Q: The target is an MmcQ/YjbR family DNA-binding protein from bacteria.

Target sequence: MIDEALFESENAQKNIEYVEQKYGDTLEYLWRKFPNNAIWRRKDNRKWYAALLKIPKSKLGLVSNECVEILNVKVDCAEIDFLVDCQKYFAGYHMNKKHWVTICLDGSVDFEELCERIDASYLLAKKRG

Starting minibinder: SFKRFVREALEAIGDQLEEFLGKPDQLEFMVDAALNMLEKYVKEAKENATEEQIQELKEEYLNFLIELLENMFDEDSPEVKRAIKRIEKILNQ

This is the structural model for those sequences.
């Protein structure tokens, strides 16, 4: 198991603690060549409900080569066009863009909102009936 | 150990799929390569693994491949749907 200390931002660390305390889940590192890419999945159905990545800001279309840590969460497909503003919320990086959005963990979205997004994503992460 | 062997196989296909993000027209080539690698892993495992372990390897690998396609690609696209159906057919053999 890879050490979760790879993510350094305050909100990434707080998200890791929140998920462990509330859901009992830890990050899974699925890519050896991409050690800064990790996911959370539900134990009961194995569905992904969040991902934590460290990427260059240019990957989000921002003018910067600086790295930022991001949180990917599922959202209702009907919310995608409303929610993505290309400032705080981006089209899901590394993910299916019909179901996922990316949030920068740079402080622009506060921790309470991040937790609400994780919780909503957890509920959305289920097998289609 | 067998667990480590399986983990390394999953990590290899995860890395491969990451490199194909944004290249949906190459998806069938990627899936073919992934299935060929599974055959190689199965052959390598047969020297020291039980038939039950071989079946576990196949199921974990193929289910993980479906997982990656569903989460990282547009699962509603015809290319991804065809790929998933192809993998599911193999799982049901």
């Amino acid at each position: 198991m890879i050490d979760e200390a790879l993510f350094e931002s305050e909100n990434a660390q707080k998200n890791i603690e929140y998920v462990e305390q509330k859901y009992g889940d830890t990050l899974e590192y699925l890519w050896r060549k991409f050690p800064n890419n990790a996911i959370w999945r539900r134990k009961d159905n194995r569905k992904w409900y969040a991902a934590l990545l460290k990427i260059p800001k240019s990957k989000l279309g921002l003018v910067s080569n600086e790295c930022v840590e991001i949180l990917n969460v599922k959202v209702d497909c009907a919310e995608i066009d409303f929610l993505v503003d290309c400032q705080k919320y981006f089209a899901g990086y590394h993910m299916n863009k019909k179901h996922w959005v990316t949030i920068c963990l740079d402080g622009s979205v506060d921790f309470e909102e991040l937790c609400e997004r994780i919780d909503a994503s957890y509920l959305l992460a289920k097998k289609r009936g | 150990s067998f667990k480590r062997f399986v983990r390394e196989a999953l990590e290899a296909i995860g890395d491969q799929l990451e490199e194909f993000l944004g290249k949906p027209d190459q998806l069938e080539f990627m899936v073919d390569a992934a299935l060929n690698m599974l055959e190689k892993y199965v052959k390598e495992a047969k020297e020291n693994a039980t038939e039950e372990q071989i079946q576990e390897l196949k199921e974990e690998y193929l289910n993980f491949l479906i997982e990656l396609l569903e989460n990282m690609f547009d699962e509603d696209s015809p290319e991804v749907k065809r790929a998933i159906k192809r993998i599911e057919k193999i799982l049901n053999q």

A: All the structures and outcomes here are computed predictions of the binding interface, not measurements.

Q: In the first trial, is R7F a favourable edit for binding the target?

A: No, it is predicted to be very unfavourable. The binder's Arg7, in helix 1, has no stable contact with the target, yet with phenylalanine there the complex cannot be modelled with confidence. The contacts do not explain why. The starting design remains the template, the design on which edits are made.

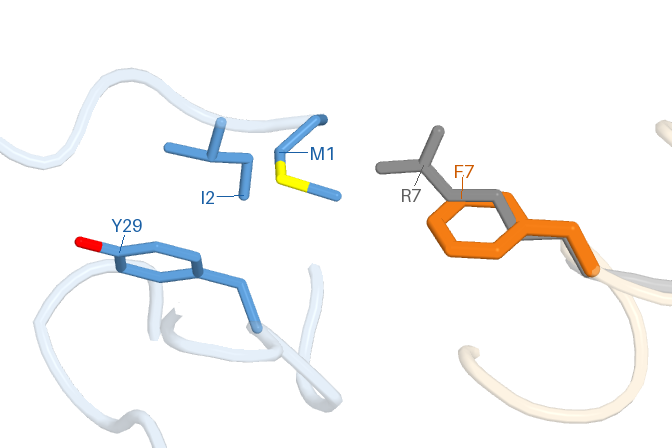
R7F near the target's Met1, Ile2 and Tyr29, overlaid on the template's pose, with the old side chain gray, the new one orange and target residues blue. Only one of the repeated predictions is pictured each time, with dashes for its possible hydrogen bonds; the text goes by what most predictions agree on, which may be fewer bonds.

Q: I need a binder at least as good as the template. Does Q53E with N71D clear that bar?

A: No, it is predicted to fall far short. Both positions lie in the binder's helix 3. Gln53 makes no lasting contact, while Asn71 rests against the target's Trp48 and forms a backbone-to-backbone hydrogen bond with its Asn96. The variant has no reliable pose. A negative charge beside that tryptophan may be costly, but neither edit is tested alone.

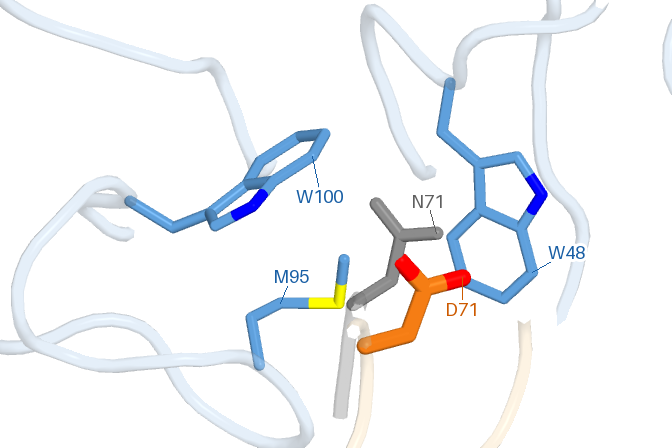
N71D overlaid on the template's pose, with the target's Trp48, Met95 and Trp100.

Q: Does E75D improve the binder's affinity?

A: Yes, predicted affinity improves. Glu75, in the binder's loop after helix 3, only grazes the target's Asn96 and His99. Aspartate hydrogen-bonds to Asn96 and forms a salt bridge with the target's Arg128. The charge is the same, so the shorter side chain probably places it better. E75D joins the template.

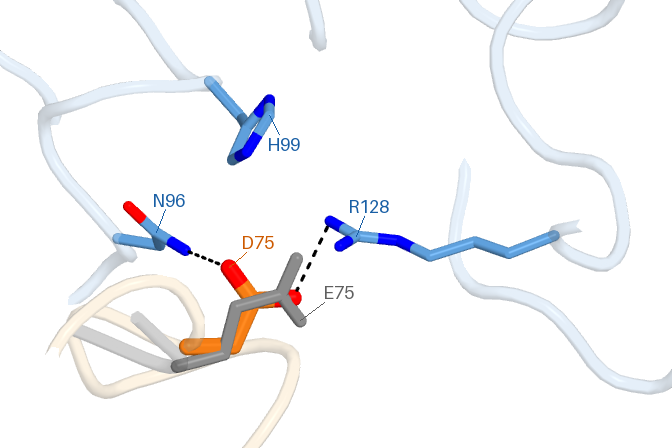
E75D with the target's Asn96, His99 and Arg128.

Q: How does Q26K alter the way the binder recognises the target?

A: Predicted recognition worsens sharply. Neither glutamine nor lysine at this position in the binder's helix 2 holds a contact. Elsewhere, the binder's Asp15 loses its hydrogen bonds to the backbone of the target's Arg32 and Lys33. The effect seems indirect, and the edit is dropped.

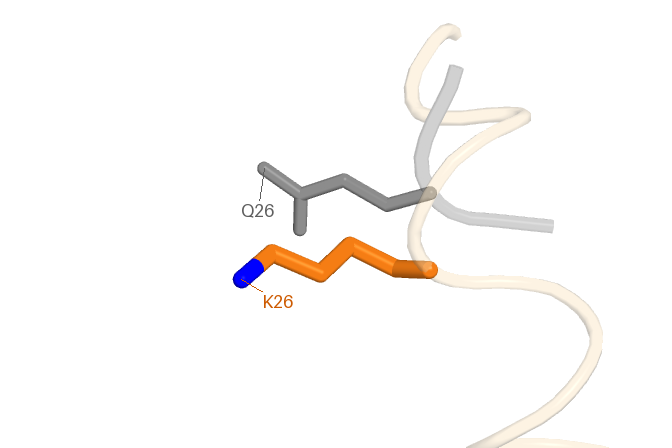
Q26K, with no target residue close enough to be drawn.

Q: Is Q16E with E39D an upgrade?

A: Yes, a large predicted upgrade. The binder's position 16, in helix 1, has no steady partner before or after. In helix 2, Glu39 also has none, but Asp39 forms a salt bridge with the target's Arg32.

The pose shifts as well. In helix 1, the binder's Glu11, Gly14 and Asp15 give up contacts with the target's Trp31 and Arg32, and helix 2 moves in. Its Asp25 pairs with the target's Lys59, its Glu28 pairs with Lys33, and its Gln26 lies against His94. An acidic helix face plausibly suits these basic target residues, though the credit cannot be divided between the edits. Both enter the template.

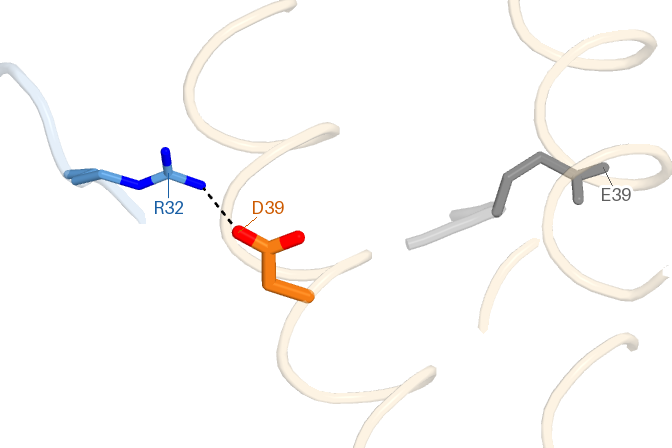
E39D with the target's Arg32, the old binder overlaid on the new pose.

Q: On this template, is Q26K a favourable edit?

A: No, it is predicted to be strongly unfavourable again. The binder's Gln26 now packs against the target's His94. Lysine loses that contact, finds no replacement, and the binder docks differently. A positive charge may be unwelcome near a lysine-rich surface, though that is only an inference.

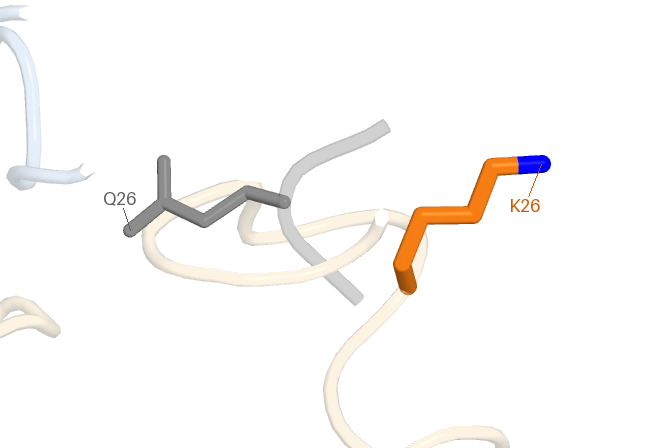
Q26K, the old binder overlaid on the new pose, with no target residue within drawing range.

Q: Does Q26K combined with I84V at least match the template?

A: No, the prediction puts it far below. The binder's position 26 again loses the target's His94, and the pose changes. Position 84, in the binder's helix 4, has no stable target contact as isoleucine or valine. Q26K alone gives a similar result, so I84V offers no evident rescue.

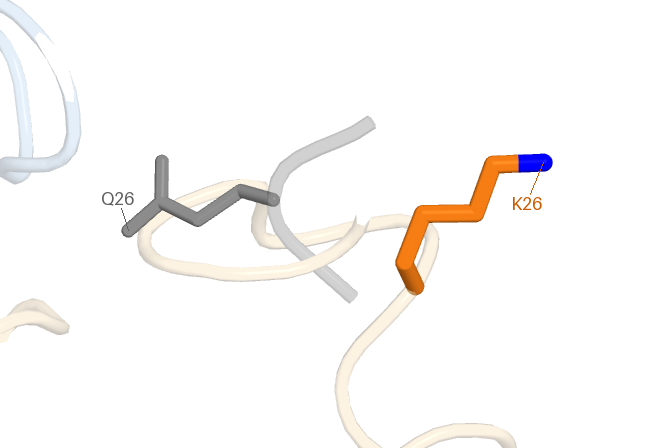
Q26K in the double variant, the old binder overlaid on the new pose, with no target residue near enough to show.

Q: Does E11R improve affinity?

A: No, predicted affinity is about steady. The binder's Glu11 pairs with the target's Arg32 in the starting design, but has no regular partner since the pose shifted. Arginine finds none either, which probably explains why reversing the charge matters so little. The template keeps Glu11.

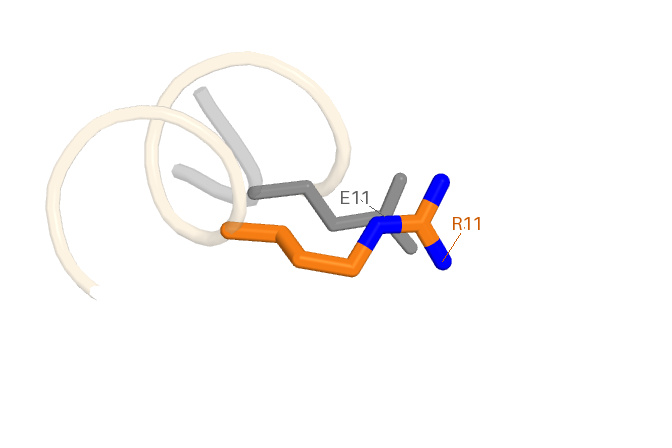
E11R, with no target residue close enough to be drawn.

Q: What does A9L do to recognition of the target?

A: Predicted recognition improves. Neither alanine nor leucine at this position in the binder's helix 1 keeps hold of the target, so the contacts do not account for the gain. The larger hydrophobic side chain might steady the binder's own fold. A9L is carried forward.

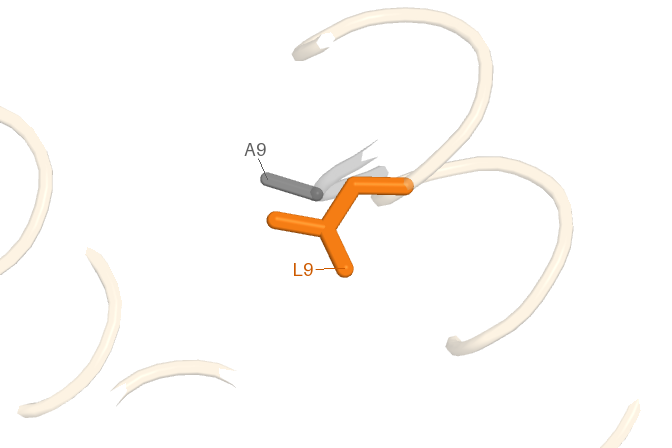
A9L, with no target residue within drawing range.

Q: Is K40L an upgrade?

A: No, it is predicted to be more of a sidegrade. Lys40, in the binder's helix 2, just brushes the target's Tyr29, and leucine makes no lasting contact. The binder's Asn71 gains packing against the target's Trp100, while its Glu67 loses the target's Trp48 and its Asp75 loses the bridge to Arg128. These changes may roughly cancel. Lys40 stays.

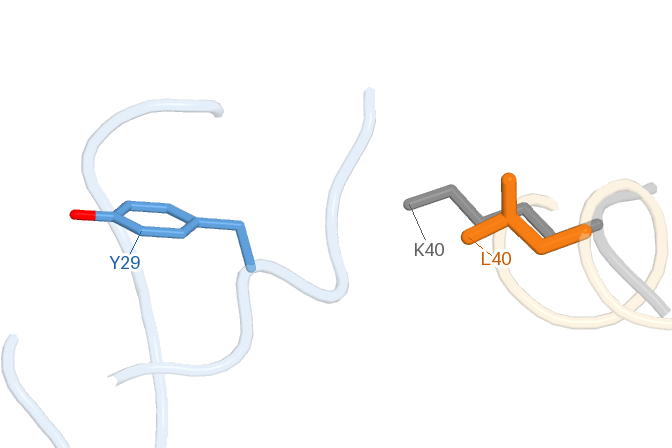
K40L with the target's Tyr29.

Q: Is F29Y favourable for binding?

A: It is predicted to be neutral. Phe29, in the binder's helix 2, nestles among the target's Trp31, Phe34, Asn37, Leu53 and His94, and its backbone hydrogen-bonds to Trp31. Tyrosine keeps most of this and adds a hydrogen bond to Asn37, but no longer touches Leu53. The binder's Glu28 also slips off the target's Phe34. The pocket appears to accept either ring, trading some packing for a polar contact. The template keeps Phe29.

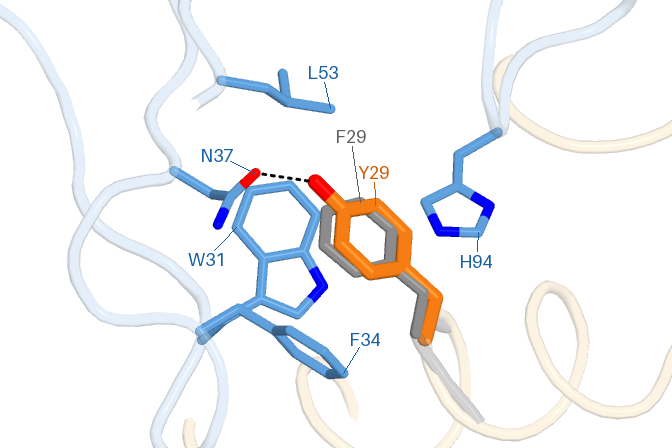
F29Y with the target's Trp31, Phe34, Asn37, Leu53 and His94.

Q: Does a variant with E70R and D74F hold its own against the template?

A: No, it is predicted to fall short. The binder's Glu70, in helix 3, forms a salt bridge with the target's Arg128, and Asp74, in the next loop, forms one with Lys98. Both are lost. Arg70 makes a backbone hydrogen bond to the target's Asn96 but brings a like charge close to its Lys47, while Phe74 leans on its Lys97.

Nearby, the binder's Glu67 trades the target's Arg41 and Trp48 for Lys47, and the binder's Asn71 gains contacts with the target's Trp100. Removing two acids from a positively charged patch probably causes the decline, though each edit's share is unknown. Neither is kept.

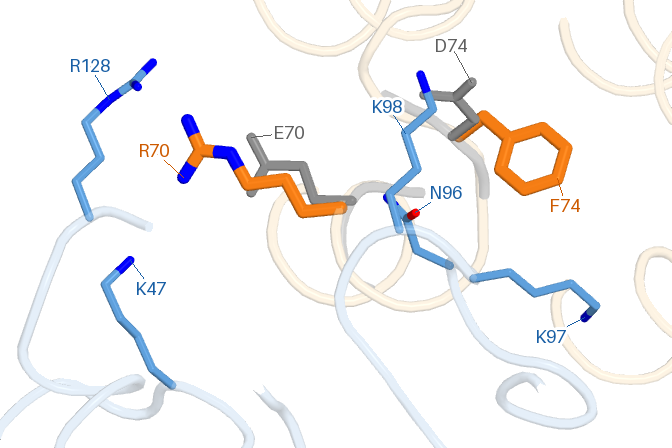
E70R and D74F with the target's Lys47, Asn96, Lys97, Lys98 and Arg128.

Q: Does Q26N raise affinity?

A: No, predicted affinity drops steeply. The binder's Gln26 sits against the target's His94, whereas the asparagine variant yields no trustworthy pose. Asparagine keeps the neutral amide but is one carbon shorter, so reach may matter. Lysine's charge cannot be the whole story at this position.

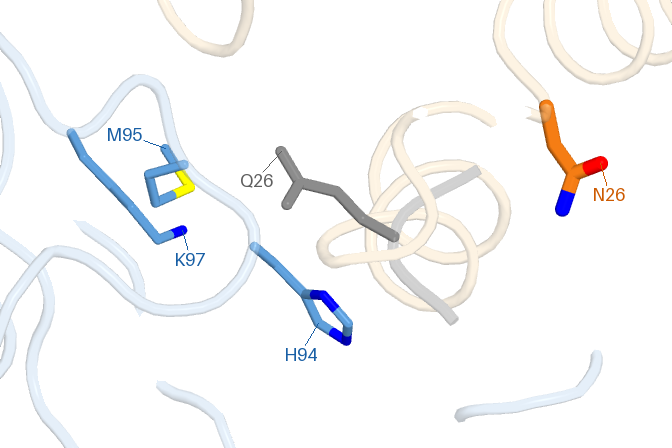
Q26N overlaid on the template's pose, with the target's His94, Met95 and Lys97.

Q: How does Q26M affect recognition?

A: Predicted recognition is much worse. Methionine is about as long as glutamine but lacks the amide, and again no dependable pose emerges in place of the one contacting the target's His94. Taken with lysine and asparagine, this suggests the position needs both glutamine's length and its neutral polar tip. The contacts cannot confirm that, since Q26K also hurts in the earlier pose, where Gln26 has no steady partner. Gln26 stays.

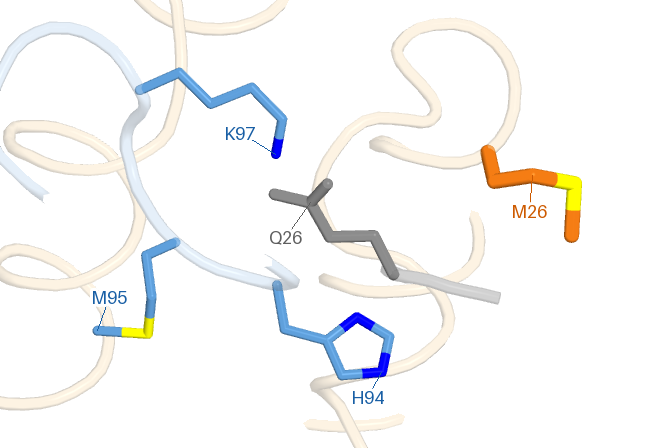
Q26M overlaid on the template's pose, with the target's His94, Met95 and Lys97.

Q: Is M72Y an upgrade?

A: No, a large predicted downgrade. Met72, at the end of the binder's helix 3, forms a backbone-to-backbone hydrogen bond with the target's Asn96. Tyrosine instead packs against the target's Trp31, Trp48 and Met95, and the binder's Glu67 and Glu70 pair with the target's Lys47. But helix 2 suffers: Asp25 loses the target's Lys59, Phe29 loses its Leu53, and Ala33 loses its Leu30. The bulky ring may wedge that helix away, so methionine is retained.

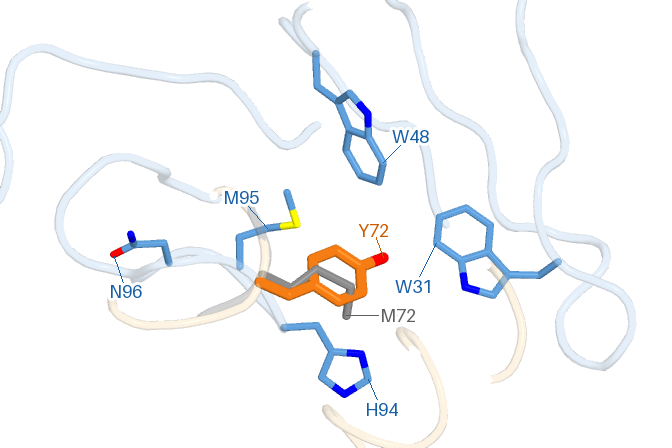
M72Y with the target's Trp31, Trp48, His94, Met95 and Asn96.

Q: Is D25S with D32L a favourable pair of edits?

A: No, it is predicted to be highly unfavourable. In the binder's helix 2, Asp25 forms a salt bridge with the target's Lys59. Asp32 lies along the target's loop from Trp31 to Phe34 and hydrogen-bonds to the backbone of Arg32 and Lys33. Neither replacement holds a contact: serine lacks the charge, and leucine's side chain cannot accept hydrogen bonds.

The binder's Glu28 also loses the target's Lys33 and Phe34, and its Ala33 loses Leu30. A new bridge from the binder's Glu70 to the target's Lys47 does not make up for this. The two edits' effects cannot be separated, and neither is kept.

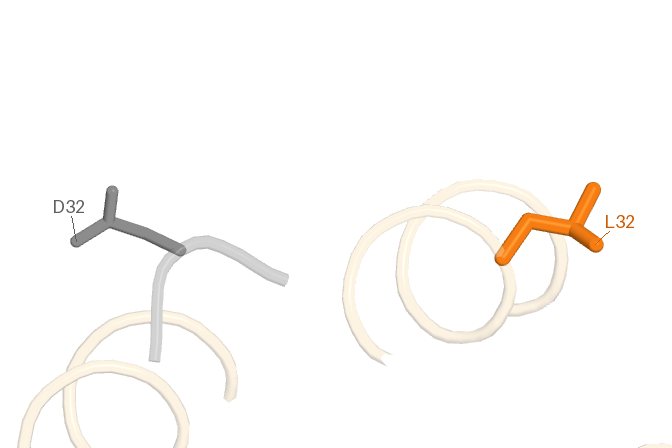
D32L, the old binder overlaid on the new pose, with no target residue near enough to show.

Q: Which design is best overall?

A: The template carrying A9L, Q16E, E39D and E75D. It is predicted to bind far better than the starting design, with a confidently modelled interface.

Final sequence: SFKRFVRELLEAIGDELEEFLGKPDQLEFMVDAALNMLDKYVKEAKENATEEQIQELKEEYLNFLIELLENMFDDDSPEVKRAIKRIEKILNQ

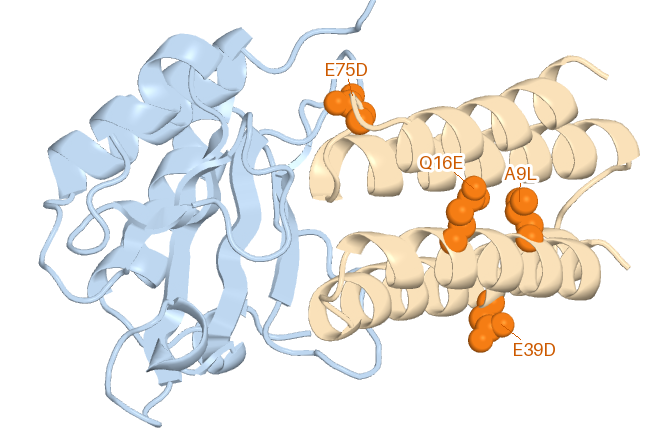
The whole final complex, with the target pale blue, the binder pale orange and the side chains that differ from the start as orange spheres.

Q: What does this target want from a binder?

A: The predictions favour acidic side chains around an aromatic and hydrophobic centre, presented by helix 2, helix 3 and the following loop. At that centre, the binder's position 29 takes phenylalanine or tyrosine in the pocket by the target's Trp31 and Phe34. The binder's Ala33, Met37 and Phe64 cover the target's Leu30, while its Leu68 and Asn71 meet the target's Trp48.

Around them, the binder's Asp25, Glu28, Asp39 and Glu67 pair with the target's Lys59, Lys33, Arg32 and Arg41, respectively. The binder's Glu70 and Asp75 meet the target's Arg128, and its Asp74 and Asp76 meet Lys98. The binder's Asp32 grips the backbone of the target's Arg32 and Lys33, and the binder's backbone from 71 to 73 hydrogen-bonds to the target's Asn96.

In the binder, the predictions also favour glutamine at 26, aspartate over glutamate at 75, and leucine at 9 despite its lack of target contact. They weigh against replacing Gln26, putting tyrosine at 72 or phenylalanine at 7, and stripping away pairs of the acids that face the target.